User: What surface does this 64-residue minibinder cover on its target, a Brix domain-containing protein from Pleistophoridae?

Target: MSENVEDQIKFIVRYGKISKKAKILLNSIKRMFEPNTNTRFNETNKFDFKLYKKLAEMYRIDTFIVLKESKNSIHIKMSKANEQMTIYLQVMGFDAYSVNGNYKSDALLTFSGFDKDDAFKKLFGRQHFENVDSVERVINFTRDGECIYVRHYKILRNEGRCVKIGLKELGPKIKMKCVKTDESSLGERW

Starting binder: MKKYHISYFLLVQDDDGYINVEAIEEIYEYIDDEDVKDDGLYLELTEKDGKKAYTIVLYTEIEE

Backbone model:
């Protein structure tokens, strides 16, 4: 019999104070990863790495995504909770997000332009769905050189007709630049 | 004209319920906005052993 197949929880938080614009981005990222995220966790202005690691152990959190804003740039750190690997990304641009999140099922993750050994792709595990027909959303990551583009779609299905199904873009649209990858744990340096 | 990355994915579910997403073709193409379809294409394919498979086509604009 298969192991307990639980959704992989992503802990998505800010590091310190961020602007209203950056907060919109942070919330759109949380929405994109619903229901497997901490959308209702109220953060303080101080980043408490010890608290977050303890929460990760208690709630079986798989991945940290930390957003920081300094001067004129927004940066994102991503790491798996149990690994000494952190990926640093700079947000180059993004478009508005949908406020109507509250999704009930995980989005299918797709990766374009990634090598099999790509560190960014390795942040994400295999996904379980009841069947392929139960997939209702798609998140696409497209790598082009050092840049990673993020897109998010709702699947529009024909109701028993020919096999033609569409996609409706939900947002956000994000362009990120992968700045570096190192063997640090979350919260050590920025 | 704008530059797009076009991905063709095959989605196949294994016996344990995990979905494998395989990029079967990826190309770069310059396309006029009017020629880009509003939605991707998601087609149902039936495998020999009874498992359903789907193809997804995604267009991502690449900024130059």
């Amino acid at each position: 019999m298969s192991e307990n197949v639980e959704d992989q929880i992503k802990f998505i938080v800010r590091y310190g104070k961020i602007s209203k614009k950056a907060k919109i981005l942070l919330n759109s990222i949380k929405r994109m990863f619903e229901p497997n995220t901490n959308t209702r966790f109220n953060e303080t202005n101080k980043f408490d790495f010890k608290l977050y690691k303890k929460l990760a152990e208690m709630y079986r959190i798989d991945t940290f995504i930390v957003l920081k804003e300094s001067k004129n740039s927004i940066h994102i750190k991503m790491s798996k909770a149990n690994e000494q690997m952190t990926i640093y990304l700079q947000v180059m641009g993004f478009d508005a997000y949908s406020v109507n999140g509250n999704y009930k099922s995980d989005a299918l993750l797709t990766f374009s332009g990634f090598d099999k050994d790509d560190a960014f792709k390795k942040l994400f595990g295999r996904q379980h769905f009841e069947n392929v027909d139960s997939v209702e959303r798609v998140i696409n990551f497209t790598r082009d050189g050092e840049c990673i583009y993020v897109r998010h779609y709702k699947i529009l299905r024909n109701e028993g007709r020919c096999v033609k199904i569409g996609l409706k873009e939900l947002g956000p649209k994000i362009k990120m630049k992968c700045v570096k990858t190192d063997e640090s744990s979350l919260g050590e340096r920025w | 004209m704008k530059k797009y990355h076009i991905s063709y994915f095959l989605l196949v579910q294994d016996d344990d319920g995990y979905i494998n997403v395989e990029a079967i073709e990826e190309i770069y193409e310059y396309i006029d906005d009017e020629d880009v379809k509003d939605d991707g294409l998601y087609l149902e394919l039936t495998e020999k052993d009874g498992k359903k498979a789907y193809t997804i086509v995604l267009y991502t604009e690449i900024e130059e």

Advisor: It lies across a set of target strands and adjoining loops, where nonpolar Leu108, Phe129, Val132 and Ile165 mix with polar Ser112 and Thr142 and acidic Asp133 and Asp144. All structures and outcomes here are predictions about the interface, untested by experiment. Each candidate adds mutations to the reference, the leading binder at that point.

User: What do Ile31Leu and Leu45Pro do to the starting binder?

Advisor: Neither Ile31, in strand 2, nor Leu45, in strand 3, consistently touches the target. The pair is predicted to bind better and becomes the reference. The new residues also stay off the interface, but binder Leu41 and Leu43 now meet target Leu167 and Ile165, and the binder's Tyr59 backbone hydrogen-bonds to target Tyr153. Strand 3 may settle differently, though neither mutation can be credited alone.

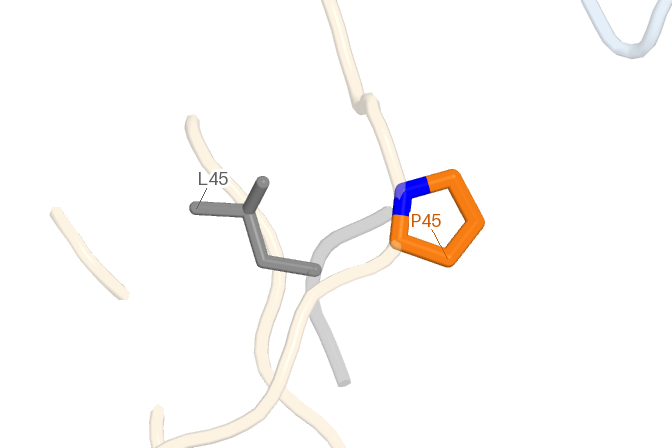
Leu45Pro is shown with the old side chain gray and the new one orange; target residues, otherwise blue, are too distant to appear. Throughout, dashed lines are the polar contacts of just the one model drawn; the discussion ignores those that don't recur across predictions.

User: How about Phe9Thr with Lys52Arg?

Advisor: Phe9, in strand 1, lies against target Thr110, Phe111 and Ser112, while Lys52, in strand 4, forms a salt bridge with target Asp133. This candidate underperforms in silico and is dropped. Thr9 only grazes Ser112, and Arg52 loses the bridge despite keeping the charge. Either the missing ring or the broken ion pair could be responsible.

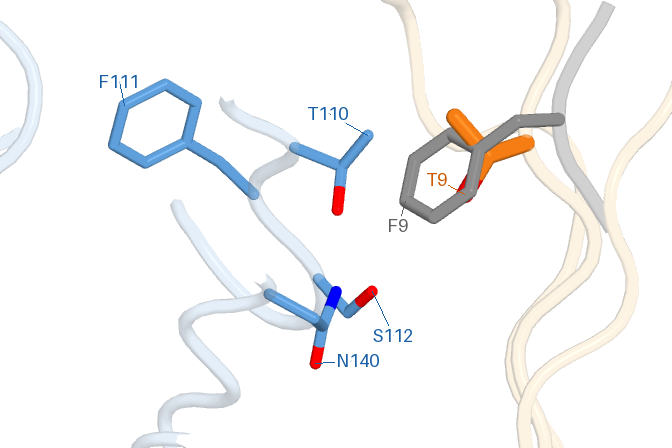
Phe9Thr is shown with target Thr110, Phe111, Ser112 and Asn140.

User: And His5Phe?

Advisor: His5, in strand 1, rests against target Ser112 and Thr142. The mutation is predicted to be neutral, so the reference stands. Phe5 keeps both neighbors and adds target Gly113. Elsewhere, binder Asp39 gains contacts while Leu41, Leu43 and Tyr59 lose some, perhaps an even trade.

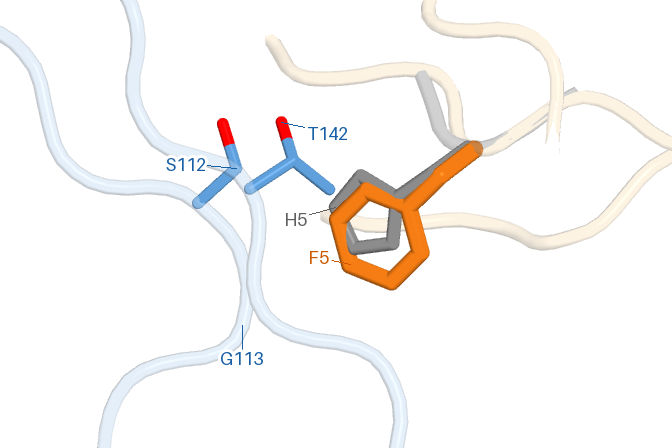
His5Phe is shown with target Ser112, Gly113 and Thr142.

User: What happens with Ile19Thr?

Advisor: Ile19, in strand 2, sits among target Leu108, Phe129 and Val132 and pairs its backbone with target Gln127. The candidate is predicted to bind far worse and is discarded. Thr19 retains the backbone bond and Phe129 but loses Leu108 and Val132. A smaller, polar side chain probably leaves this hydrophobic patch poorly filled.

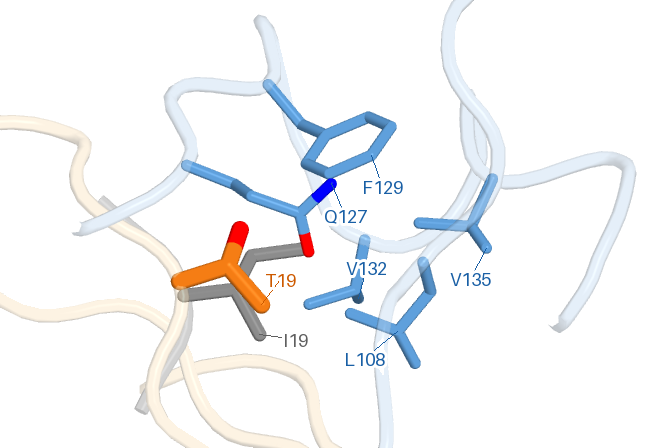
Ile19Thr appears among target Leu108, Gln127, Phe129 and Val132.

User: What about Ser7Tyr, Leu11Phe, Gln13Ser and Glu26Ala together?

Advisor: In strand 1, Ser7 hydrogen-bonds to target Ser112, Leu11 touches target Leu108, and Gln13 bonds to the target backbone at Phe129 and Val132. Glu26, in strand 2, bonds to it at Gly113. The set is computed to be strongly unfavorable and is not kept. The binder cannot be placed reliably, so its new contacts are unknown. Crowding by the rings and lost hydrogen bonds are both plausible causes.

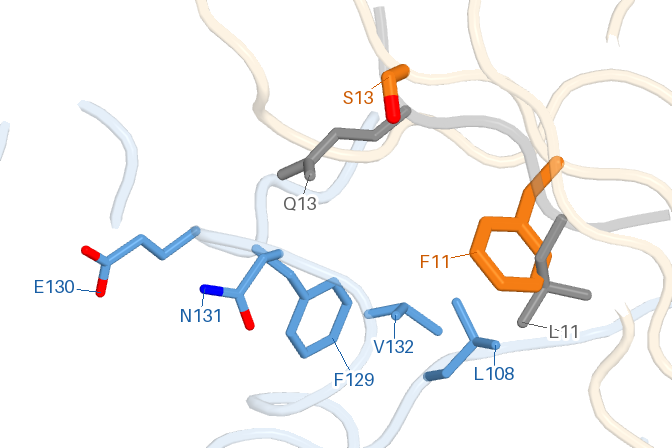
Gln13Ser and Leu11Phe are shown with target Leu108, Phe129, Asn131 and Val132.

User: How do Gln13His and Lys52His fare?

Advisor: Besides its hydrogen bonds, Gln13 touches target Asn131, and Lys52 pairs with target Asp133. Together the mutations are expected to hurt, leaving the reference unchanged. His13 still bonds to target Phe129 but no longer to Val132, which His52 merely brushes. Histidine is shorter than lysine and mostly uncharged, so the lost salt bridge is a reasonable suspect, though it is not isolated.

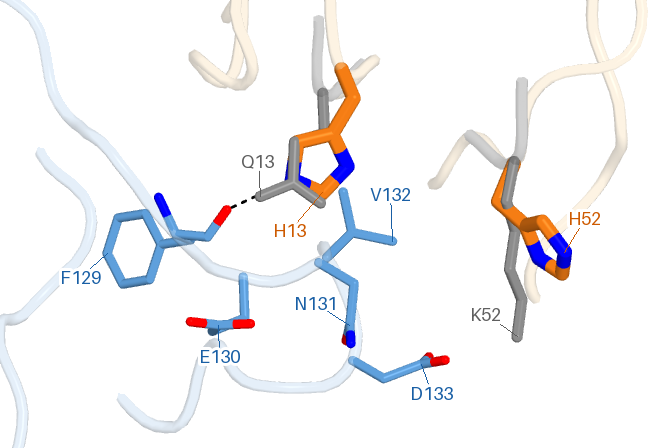
Gln13His and Lys52His appear beside target Phe129 through Asp133.

User: And Gln13Leu alone?

Advisor: It removes the amide that bonds to the target backbone at Phe129 and Val132. This candidate outperforms in silico and becomes the reference. Leu13 lies against target Phe129, Asn131 and Val132, and binder Ile56 reaches target Val138. Nonpolar contact may compensate for the hydrogen bonds, since leucine costs less to remove from water.

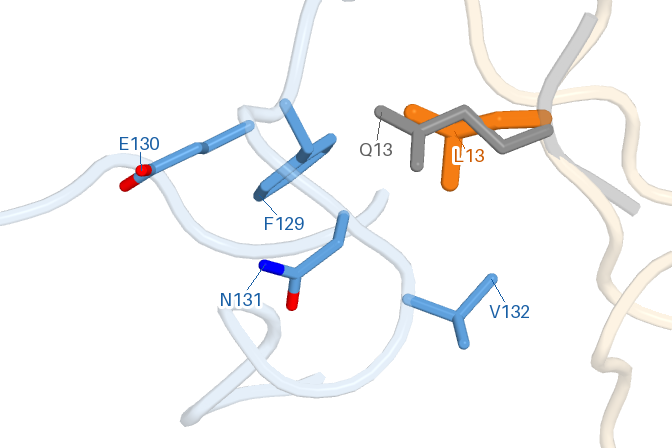
Gln13Leu is shown with target Phe129 through Val132.

User: What comes of His5Phe, Asp16Glu, Ile24Leu and Leu41Asn?

Advisor: His5 touches target Ser112 and Thr142, and Asp16, in a loop, bonds through its backbone to target His128. Ile24, in strand 2, has no regular partner. Leu41, in strand 3, meets target Tyr153 and Leu167, pairing backbones with the latter.

The combination is predicted to be beneficial, and all four mutations enter the reference. Glu16 forms a salt bridge with target Arg126, Phe5 adds target Gly113, Asn41 preserves leucine's contacts, and Leu24 stays clear. Glutamate's longer reach may explain the gain, but the individual contributions cannot be separated.

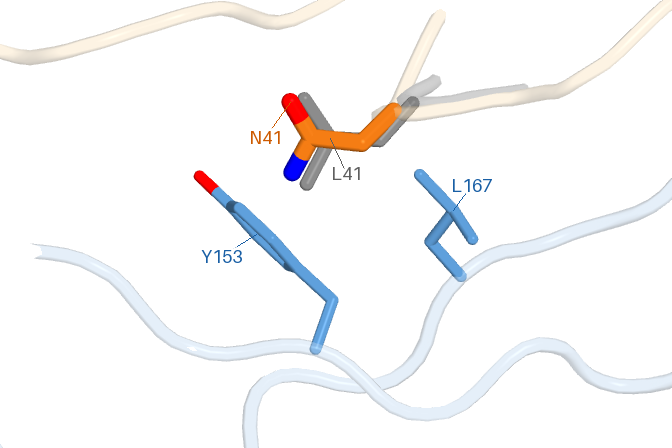
Leu41Asn is shown with target Tyr153 and Leu167.

User: What does Asp39Asn do?

Advisor: Asp39, in the binder's helix, has no lasting contact with the target in this reference. Predicted binding is about the same, and aspartate stays. Asn39 finds no partner either, suggesting that this charge matters little.

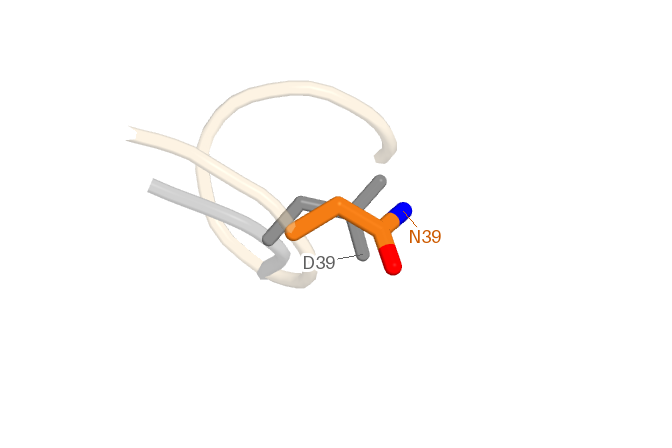
Asp39Asn is shown with no target residue near enough to draw.

User: How about Phe5Met with Tyr59His?

Advisor: Phe5 covers target Ser112, Gly113 and Thr142, while Tyr59, in strand 4, skims target Tyr153. The pair is computed to be neutral and is not adopted. Both replacements reproduce those contacts, so a flexible nonpolar chain seems able to stand in for the ring at position 5.

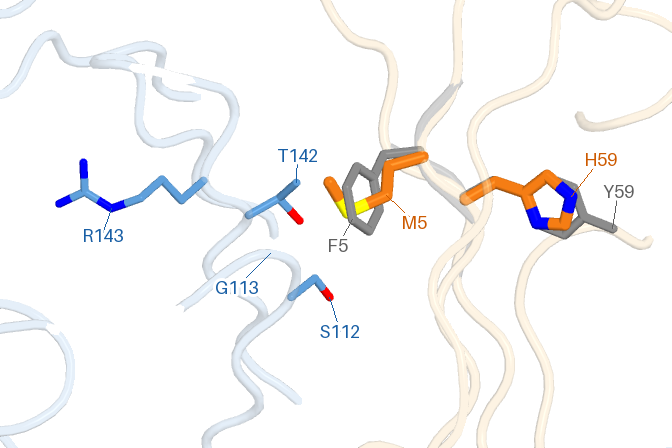
Phe5Met and Tyr59His are shown with target Ser112, Gly113, Thr142 and Arg143.

User: And Phe5Leu with Tyr42Trp?

Advisor: Phe5 sits on that same patch, and Tyr42, in strand 3, leans on target Lys164. This candidate roughly ties in silico, so the reference holds. Leu5 loses target Gly113 but keeps its other neighbors, and Trp42 still meets Lys164. The larger ring apparently finds nothing more to cover.

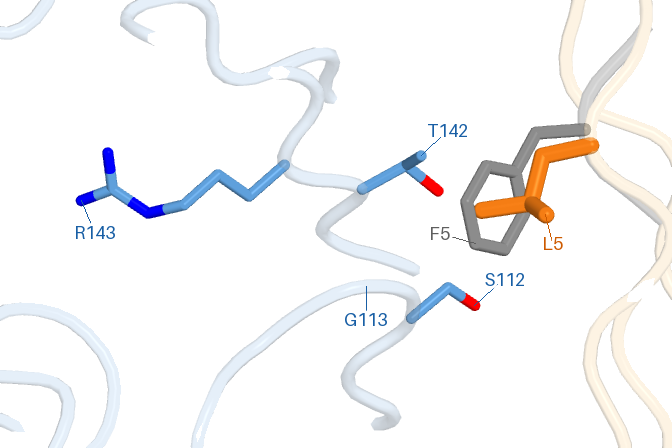
Phe5Leu appears beside target Ser112, Gly113, Thr142 and Arg143.

User: What about Ser7Ala, Glu26Lys, Tyr42Phe and Glu63Arg?

Advisor: Ser7 and Glu26 hydrogen-bond to target Ser112 and Gly113, respectively, and Tyr42 touches target Lys164. Glu63, near the binder's end, has a backbone bond to target Tyr149 and a salt bridge with target Lys175. The set is expected to hurt badly and is rejected. Ala7 loses its hydrogen bond, Lys26 and Arg63 disengage, and Phe42 keeps its contact. Removing serine's hydroxyl and reversing the charges probably disrupts polar pairing, with no single culprit established.

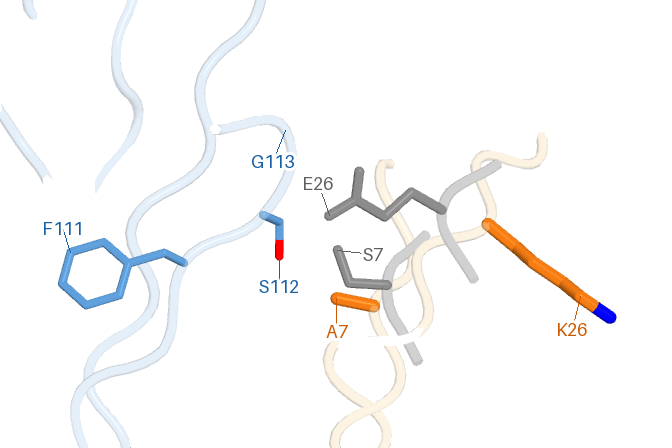
Glu26Lys and Ser7Ala are shown with target Phe111, Ser112 and Gly113.

User: How does Phe5Tyr fare?

Advisor: Phe5 contacts target Ser112, Gly113 and Thr142. The mutation is expected to make little difference, and phenylalanine remains. Tyr5 touches the same residues, and its hydroxyl appears to gain no bonding partner on the target.

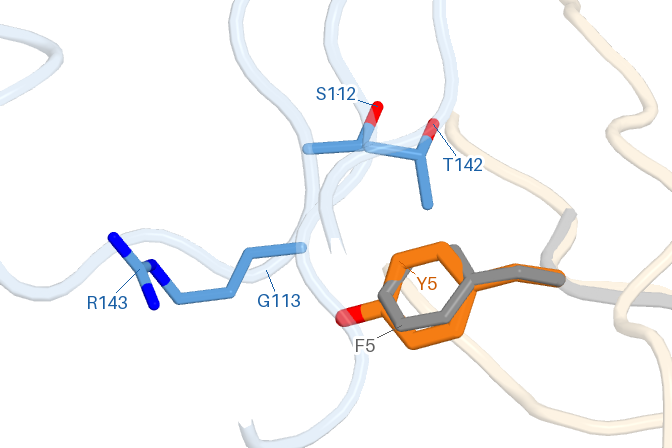
Phe5Tyr is shown with target Ser112, Gly113, Thr142 and Arg143.

User: What do Val12Ser and Tyr28Asn do?

Advisor: Val12, in strand 1, only just reaches target Val132. Tyr28, in strand 2, lies against target Asp144 and hydrogen-bonds to it. The pair is predicted to be highly deleterious and is set aside. No dependable bound arrangement emerges, so contacts cannot explain the result. Asparagine may be too short to replace tyrosine, or losing valine, which favors strands, may unsettle the fold.

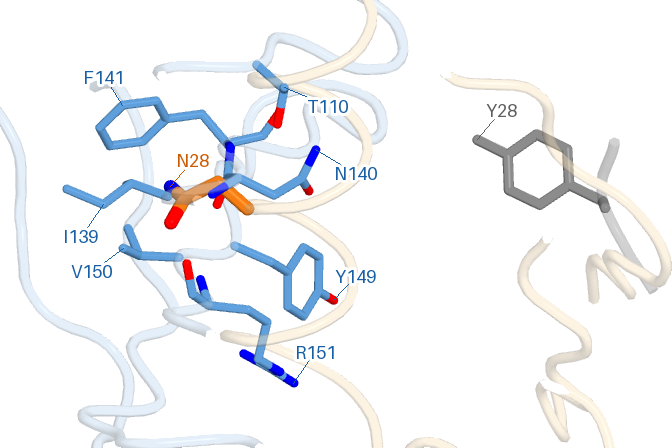
Tyr28Asn, overlaid on the reference's pose, is shown with target Thr110, Asn140, Tyr149 and Arg151.

User: And Leu13Gln?

Advisor: In this reference, Leu13 rests only against target Asn131. The reversal is predicted to be neutral, so leucine stays. Gln13 keeps that contact and bonds to the target backbone at Phe129 and Glu130. Leucine's earlier advantage may depend on the surrounding sequence, as its contacts with target Phe129 and Val132 have since faded.

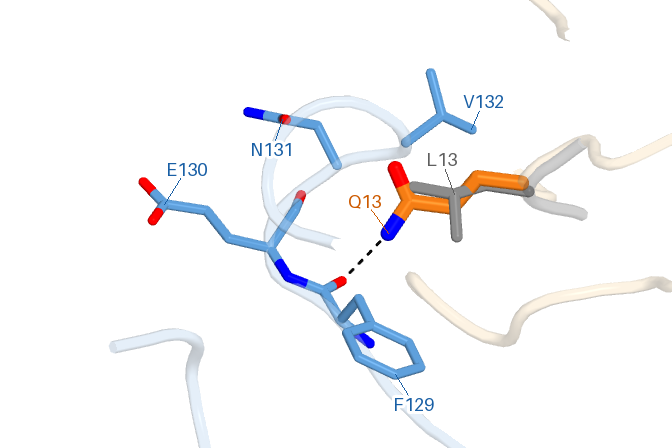
Leu13Gln is shown with target Phe129 through Val132.

User: Which design comes out best overall?

Advisor: The reference carrying His5Phe, Gln13Leu, Asp16Glu, Ile24Leu, Ile31Leu, Leu41Asn and Leu45Pro. It is predicted to bind far better than the start, with a confidently modelled interface.

Final binder: MKKYFISYFLLVLDDEGYINVEALEEIYEYLDDEDVKDDGNYLEPTEKDGKKAYTIVLYTEIEE

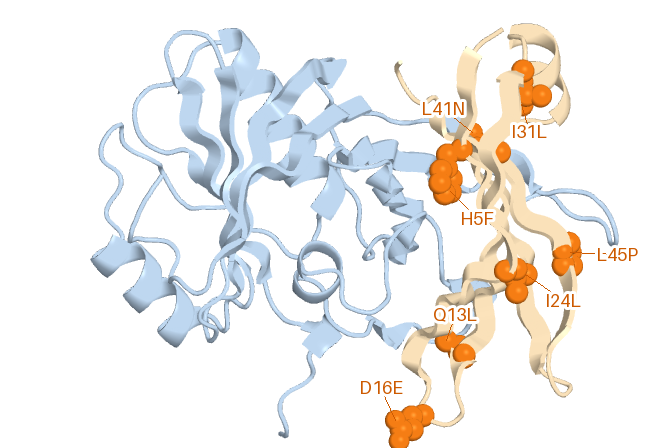
The whole final complex shows the target in pale blue, the binder in pale orange, and side chains that differ from the start as orange spheres.

User: What does this target want from a binder?

Advisor: The predictions favor hydrophobic cover over target Leu108, Phe129 and Val132, supplied by binder Leu11, Ile19 and Val21, with the clearest evidence for Ile19. They also appear to favor a large ring at binder position 9. Backbone bonds from binder positions 19, 41 and 43 to target Gln127, Leu167 and Ile165 align the strands.

Around these, the favored design has a small hydroxyl at position 7 for target Ser112, glutamate at 26 for target Gly113, and tyrosine at 28 for target Asp144. Binder Glu16, Lys52 and Glu63 complement target Arg126, Asp133 and Lys175. Support for these choices, as for position 9, comes from combined mutations.

Binder position 5 accepts several sizable side chains, and 13 takes leucine or glutamine in the final design. The predictions argue against a small polar residue at 19 and, less directly, against shrinking 9 or 28, replacing Lys52, or reversing the charges at 26 and 63.